# Nanobody design against an Acidobacteriota anti-sigma factor antagonist

Target, an anti-sigma factor antagonist from Acidobacteriota (possibly a single domain): MGEIVSISGRVAIDTSSRMRDRLADALRSKPDALTIDLTQVDYMDTSGLATLIEAMRLARQQNTELLLRGVQEQPRYLLRVSDLDRVFPIEEDAKP

Starting nanobody (both chains numbered sequentially): QVQLVESGGGLVQAGASLRLSCAASGSTDTFNTRGMGWYRQAPGKQRELVAAISPLGSYTNYADSVKGRFTISRDRAKNMVYLQMNSLKPEDTAVYYCNFINWWTPRPGDSWGQGTQVTVSS

Predicted starting complex, target first:
Amino acid sequence: MGEIVSISGRVAIDTSSRMRDRLADALRSKPDALTIDLTQVDYMDTSGLATLIEAMRLARQQNTELLLRGVQEQPRYLLRVSDLDRVFPIEEDAKP
Amino acid sequence: QVQLVESGGGLVQAGASLRLSCAASGSTDTFNTRGMGWYRQAPGKQRELVAAISPLGSYTNYADSVKGRFTISRDRAKNMVYLQMNSLKPEDTAVYYCNFINWWTPRPGDSWGQGTQVTVSS
């Protein structure tokens, strides 16, 4: 069974703890997959990135697949320069 | 460095089935953390992604031309990825390659194996 968590607004030092708590709650049920919908996230800083990394490590420990959806331009750039674009599969709307 | 070797191709009649295998060897410690894809290239055409599978296998995606006929799967313990091809058509004739999926951007130094030829006669 897959879970979806939709995040909105800026993900920064003052808001990333809410995202962490929501992701931790979703992972508590040990779903087969967790999709993080970032369609409404137009800004992310390194605290947001750290939250995604923490969620990824927890998901891998329990064999939950962690997928991203709707990654906007600025968060996409942040993931690319951090080399995390190699490890996060994307539910992509564009076909290859 | 990971080496990927494709196998299982052949000459078959339209309507037949084939199962392709992709074996990973060498430095395979990160193989299971990356998504994998099957690509194909027909003569005179660009290489196209046919099927993709996420690292744990919970997400797959297919080109419209093969949906319902092809199934990608992986055996993470054996470092293998497979493509089950059913109801083959002459237009499926191509050299098939496996490779890691570049979900986002191309990477310098990407390399391809020799591939495996699939030929479907009418």

All structures and binding outcomes here were predicted computationally; none was measured.

## The CDR2 loop

Trial 1 changed the nanobody's serine 54 to glutamine, proline 55 to lysine, leucine 56 to glycine and arginine 107 to glutamine. The CDR2 residues 54 to 56 had lain against target Asn63, Thr64, Glu65 and Pro89, while Arg107 in CDR3 formed salt bridges with target Asp83 and Asp85. The variant was predicted to bind far worse than its parent, the starting design. It had no reliable pose, and the loss could not be assigned to any one change.

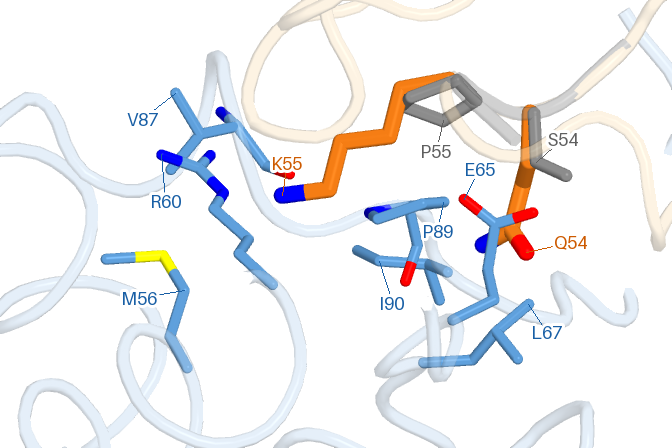
Serine 54 to glutamine and proline 55 to lysine, laid onto the parent's pose near target Glu65 and Pro89, with old side chains gray, new ones orange and target residues blue. Throughout, dashed lines are the polar contacts of just the one model drawn; the text follows the consensus of the predictions, so the two can differ.

Trial 2 changed only proline 55 to isoleucine, where the proline had rested on target Pro89. This was predicted to be very damaging, and no convincing complex emerged. Since both side chains are nonpolar, the ring's shape or its restraint of the backbone probably mattered more than hydrophobicity.

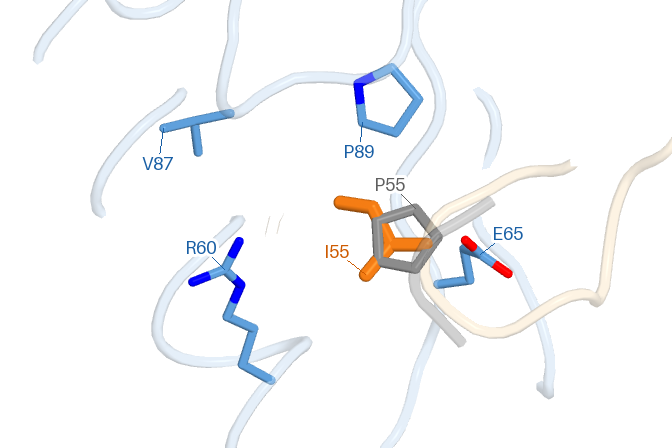
Proline 55 to isoleucine, near target Glu65 and Pro89.

Trial 3 combined serine 54 to arginine, proline 55 to alanine, glycine 57 to arginine and tyrosine 59 to threonine. Ser54 and the Gly57 backbone had hydrogen-bonded to target Glu65, Pro55 touched target Pro89, and Tyr59 touched target Leu67 and Glu91. The design ranked far lower, with its placement uncertain. Arginines might seem suited to a nearby glutamate, but their bulk or the loss of glycine and proline may have distorted the loop.

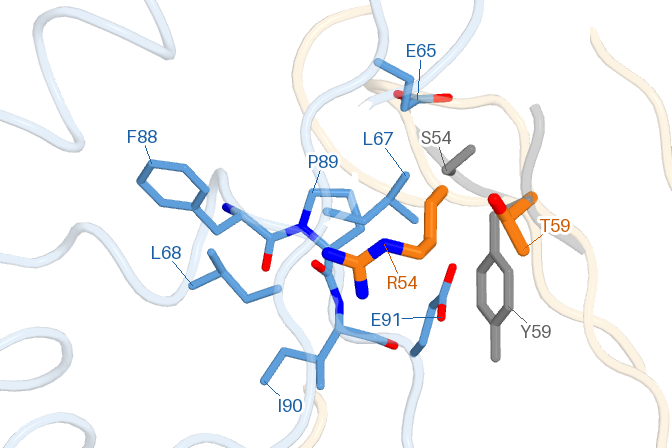
Serine 54 to arginine and tyrosine 59 to threonine, laid onto the parent's pose near target Glu65, Leu67 and Glu91.

## Arg107 in CDR3 and Tyr59 in CDR2

Trial 4 changed arginine 107 to glutamate. The arginine had paired with target Asp83 and Asp85, but also sat near the like charge of target Arg86. Predicted binding was far worse, and no dependable pose was found. Repulsion from the aspartates likely outweighed any attraction to Arg86.

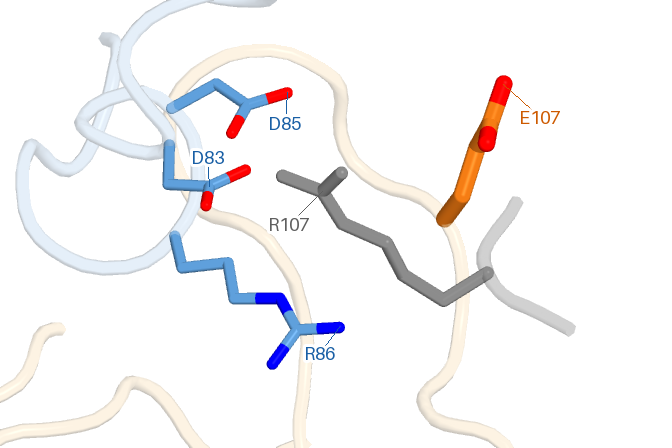
Arginine 107 to glutamate, laid onto the parent's pose beside target Asp83, Asp85 and Arg86.

Trial 5 changed tyrosine 59 to valine, removing a ring that had leaned on target Leu67 and Glu91. The change was predicted to be advantageous, and this design became the parent. Val59 kept the contact with Leu67 alone. Elsewhere, the nanobody's Asn61 gained a hydrogen bond to the target Ala94 backbone, Ala63 met target Pro96, and Asp110 formed a salt bridge with target Arg86. Ser54 lost its packing on target Pro89, and Ser58 its packing on target Glu65. The smaller side chain may have let the nanobody settle differently while still offering the leucine a nonpolar partner.

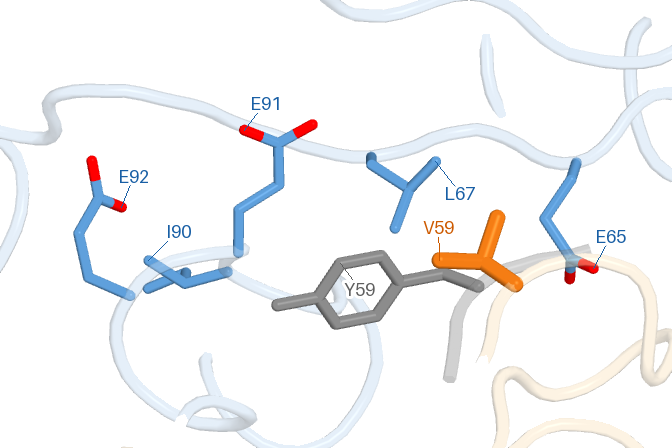
Tyrosine 59 to valine, near target Leu67 and Glu91.

## The loops around target Arg80, Arg86 and Glu65

Trial 6 changed arginine 34 to tyrosine, serine 58 to arginine, asparagine 61 to serine and tryptophan 103 to leucine. In the parent, these residues had contacted, respectively, target Arg86, Glu65, the Ala94 backbone, and a patch of Pro89, Ile90 and Asp93. The combination ranked far lower and could not be placed with confidence. With all three CDRs altered, the cause remained unresolved.

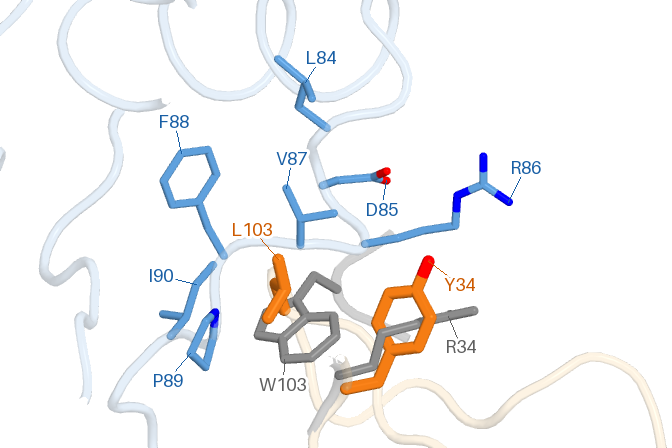
Tryptophan 103 to leucine and arginine 34 to tyrosine, near target Arg86, Pro89 and Ile90.

Trial 7 changed aspartate 110 to proline in CDR3, where the aspartate had formed the salt bridge with target Arg86. The variant was predicted to bind far worse and lacked a reliable pose. Proline removes the charge, but it also restricts the backbone and cannot donate a backbone hydrogen bond, so a distorted CDR3 was a plausible cause.

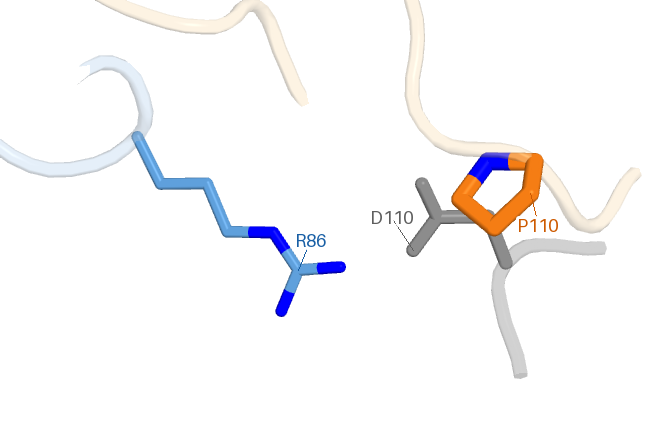
Aspartate 110 to proline, laid onto the parent's pose beside target Arg86.

Trial 8 changed arginine 34 to glycine in CDR1. The arginine had lain against target Arg86 despite their shared positive charge. Removing it was predicted to be severely damaging, leaving no credible pose. Arginines can stack on one another, and that packing, or the side chain's support of nearby loops, may have been worth more than the repulsion cost.

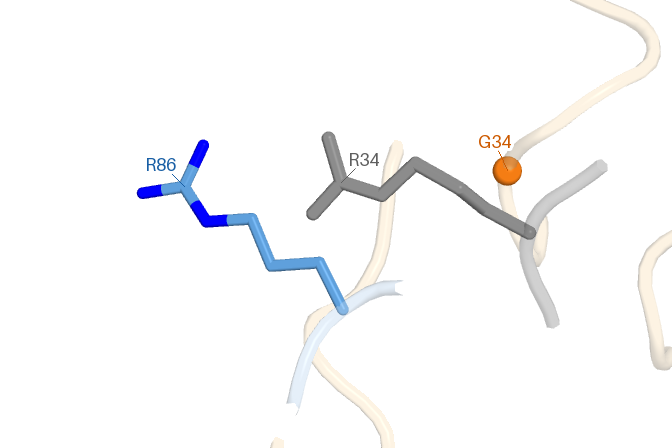
Arginine 34 to glycine, beside target Arg86.

Trial 9 changed threonine 105 to isoleucine, at a CDR3 position whose backbone had hydrogen-bonded to target Arg80. This ranked far below the parent, with no trustworthy pose. Isoleucine could in principle make the same backbone bond, so the contacts did not explain the result.

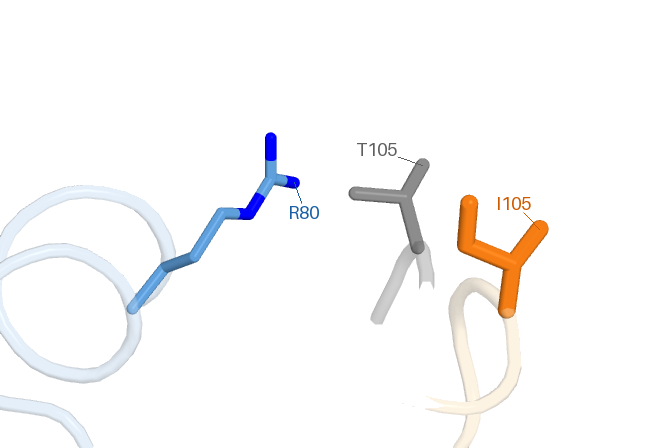
Threonine 105 to isoleucine, near target Arg80.

Trial 10 changed arginine 34 to lysine, glycine 57 to histidine, serine 58 to threonine and threonine 105 to serine. Arg34 had touched target Arg86, Gly57 and Ser58 hydrogen-bonded to target Glu65, and the Thr105 backbone bonded to target Arg80. The set was predicted to bind far worse, and its position was uncertain. Most of these changes were conservative, but histidine may not have suited the glycine's backbone conformation; that change was not tested alone.

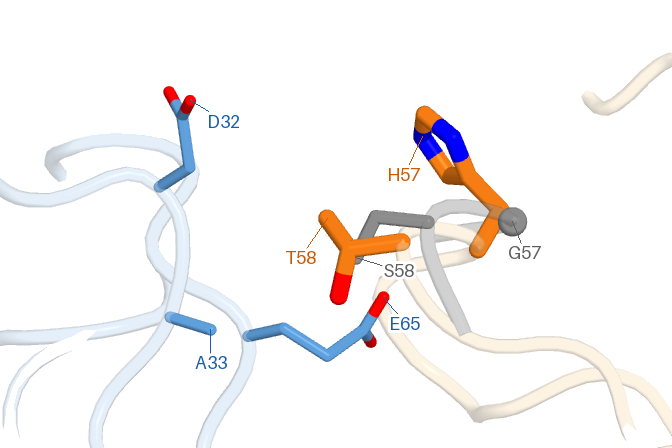
Serine 58 to threonine and glycine 57 to histidine, laid onto the parent's pose near target Asp32 and Glu65.

Trial 11 changed threonine 105 to tyrosine, again at the backbone link to target Arg80. It ranked far lower and gave no convincing complex. Tyrosine and isoleucine are both larger than threonine, suggesting limited room or a role for its small polar side chain in shaping CDR3.

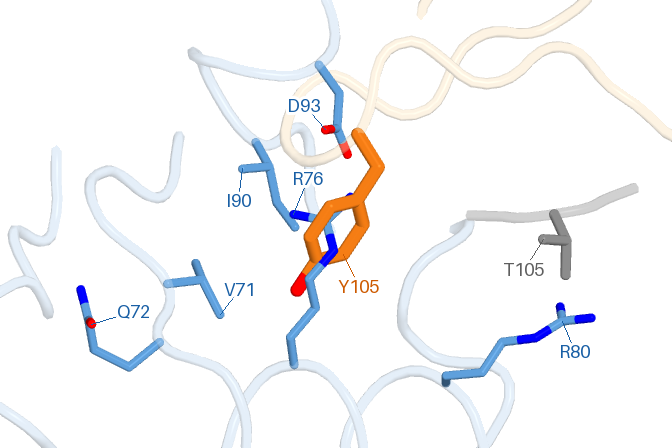
Threonine 105 to tyrosine, laid onto the parent's pose near target Arg76 and Arg80.

## The target's acidic patches and their neighbors

Trial 12 changed arginine 107 to tryptophan. In this parent, the arginine lay against target Arg80 and Arg86 while forming salt bridges with target Asp83 and Asp85. The prediction was for far worse binding, without a dependable pose. An indole can stack against arginines, but it presumably could not make up for the lost pairing with the aspartates.

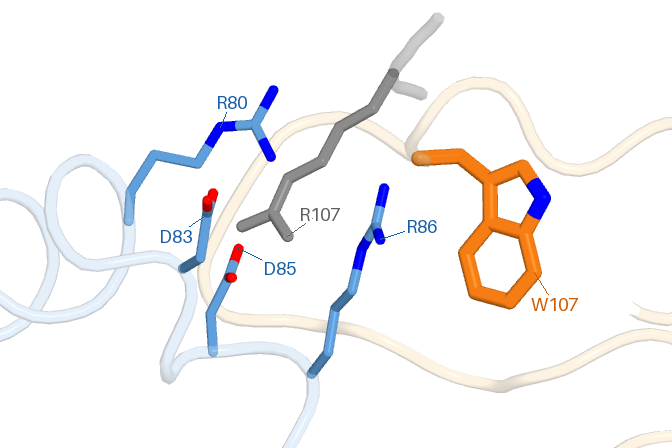
Arginine 107 to tryptophan, laid onto the parent's pose among target Arg80, Asp83, Asp85 and Arg86.

Trial 13 changed proline 55 to tyrosine, serine 58 to arginine, tryptophan 103 to lysine and arginine 107 to tyrosine. Pro55 had touched target Pro89, Ser58 bonded to target Glu65, Trp103 covered target Pro89, Ile90 and Asp93, and Arg107 paired with target Asp83 and Asp85. The design ranked lower, and its pose shifted.

Tyr55 lay across target Glu65, Leu67 and Pro89 and hydrogen-bonded to the target Leu66 backbone, while Arg58 reached target Asp32 and Asn63. However, Lys103 only grazed target Glu92, Tyr107 touched Arg86 without the salt bridges, and the nanobody's Thr33 and Arg34 lost their packing on the target. The losses in CDR1 and CDR3 may have outweighed the new CDR2 contacts.

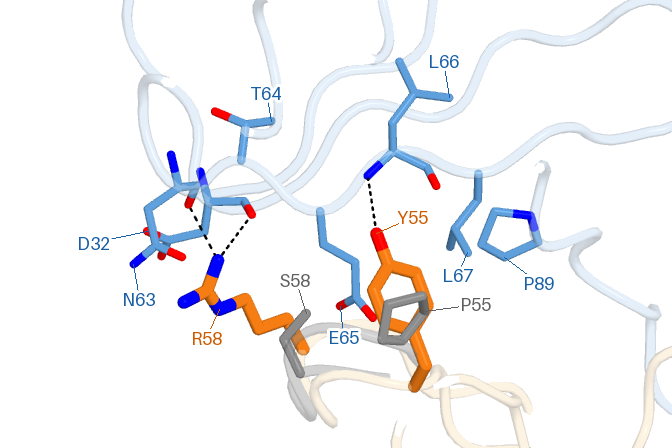
Serine 58 to arginine and proline 55 to tyrosine, near target Asp32, Asn63, Glu65 and Pro89.

Trial 14 changed arginine 107 to lysine, keeping the positive charge that had engaged target Asp83 and Asp85. This was predicted to be very damaging, and no reliable pose remained. Charge alone was apparently insufficient: arginine's flat guanidinium group can bridge carboxylates and stack with other arginines in ways that lysine's amine cannot.

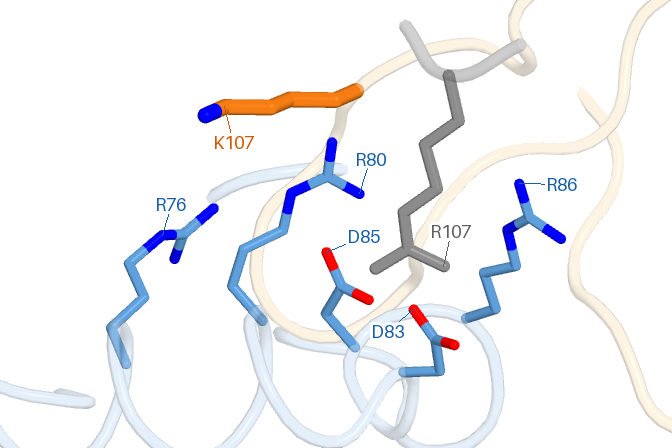
Arginine 107 to lysine, laid onto the parent's pose near target Asp83, Asp85 and Arg86.

Trial 15 changed threonine 33 to serine, arginine 34 to leucine, proline 55 to arginine and serine 58 to glutamate. The old residues had contacted target Arg60, Arg86, Pro89 and Glu65, respectively. The variant ranked far lower and could not be placed reliably. Glu58 may have been repelled by target Asp32 and Glu65, although replacing Arg34 or Pro55 could have been enough.

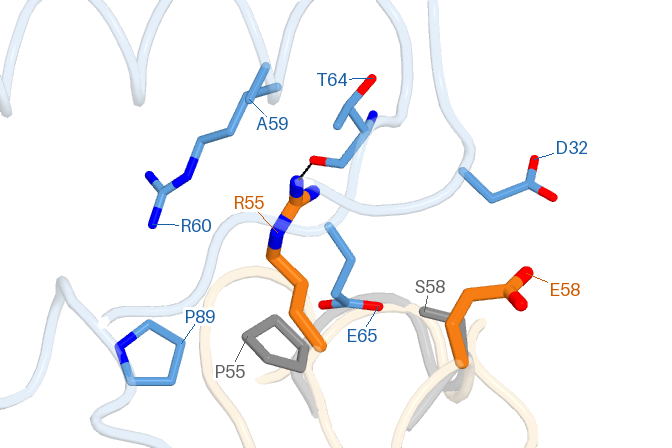
Proline 55 to arginine and serine 58 to glutamate, near target Asp32, Glu65 and Pro89.

Trial 16 changed leucine 56 to isoleucine. The leucine had nestled against target Asn63, Thr64 and Glu65, with its backbone hydrogen-bonded to Glu65. The isomer was predicted to bind far worse and yielded no credible pose. Isoleucine branches closer to the backbone, which may have disturbed the loop's fit along this stretch.

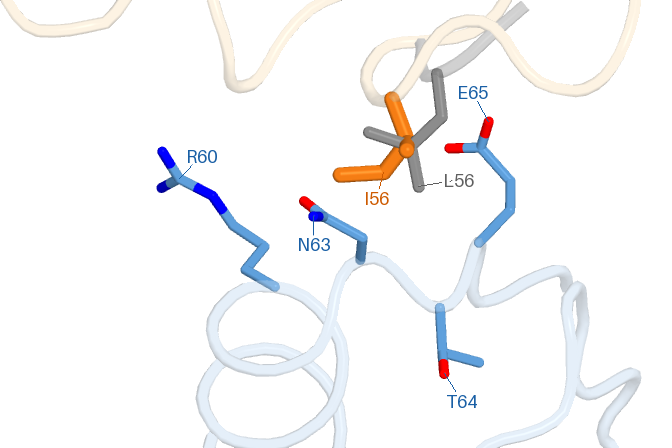
Leucine 56 to isoleucine, beside target Asn63, Thr64 and Glu65.

Trial 17 changed serine 54 to threonine, serine 58 to lysine, isoleucine 101 to glycine and aspartate 110 to glycine. Both serines had hydrogen-bonded to target Glu65, Ile101 touched target Asp93, and Asp110 paired with target Arg86. The design was predicted to bind far better, and all four changes were kept.

In a shifted pose, Thr54 retained the bond to Glu65 and added packing on target Pro89. Lys58 formed a salt bridge with target Asp32 and a hydrogen bond to the target Asn63 backbone, while keeping its backbone bond to Glu65. Neither glycine made a steady contact. The nanobody's Thr33 and Leu56 gained contacts with target Arg60, and Arg34 bonded to the target Arg86 backbone, while contacts with target Ala94 and Pro96 were lost. Better charge matching in CDR2 and a more flexible CDR3 may both have helped, but no change was isolated. The Asp110 salt bridge was dispensable here, consistent with a backbone problem in trial 7.

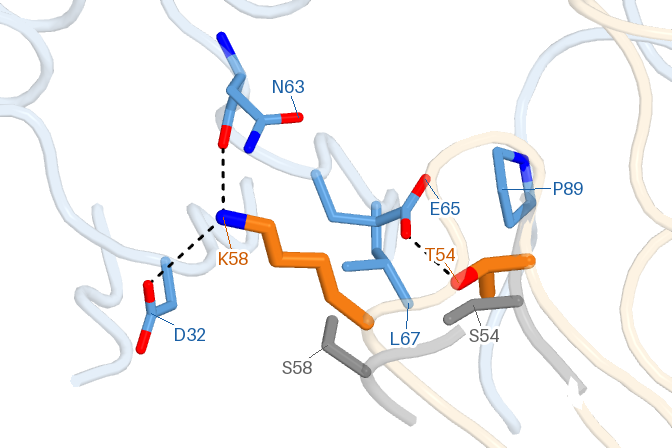
Serine 58 to lysine and serine 54 to threonine, near target Asp32, Asn63, Glu65 and Pro89.

## The interface as a whole

The best design came from trial 17 and carried Thr54, Lys58, Val59, Gly101 and Gly110. It ranked far higher than the start, with moderate confidence in its predicted interface.

Final sequence: QVQLVESGGGLVQAGASLRLSCAASGSTDTFNTRGMGWYRQAPGKQRELVAAITPLGKVTNYADSVKGRFTISRDRAKNMVYLQMNSLKPEDTAVYYCNFGNWWTPRPGGSWGQGTQVTVSS

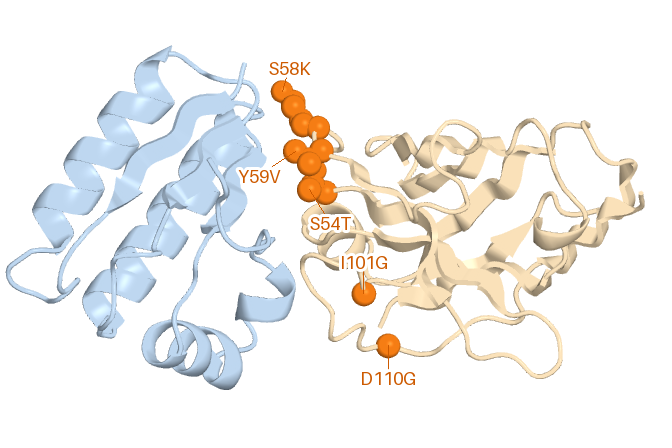
The final complex, with the target pale blue, the nanobody pale orange and side chains that differ from the start shown as orange spheres.

The predictions favored a CDR2 that hydrogen-bonded to the target's strand at Glu65, with Pro55 on target Pro89, Leu56 along target Arg60 and Asn63 to Glu65, and glycine retained at 57. A small hydroxyl side chain at 54 and a lysine at 58 reaching target Asp32 suited this region, though they were only favored as part of a set. Valine was preferred to tyrosine at 59.

Across the rest of the interface, the predictions favored Arg107 between target Asp83 and Asp85, Arg34 against target Arg86, and a compact threonine at 105, which ended up touching Arg86 too. The nanobody's Trp104, never varied, finished against target Pro89, Ile90 and Glu91. The changes to avoid, according to the predictions, were replacing Arg107 (even with lysine), cutting Arg34 back to glycine, enlarging residue 105, and putting isoleucine at 55 or 56 or proline at 110.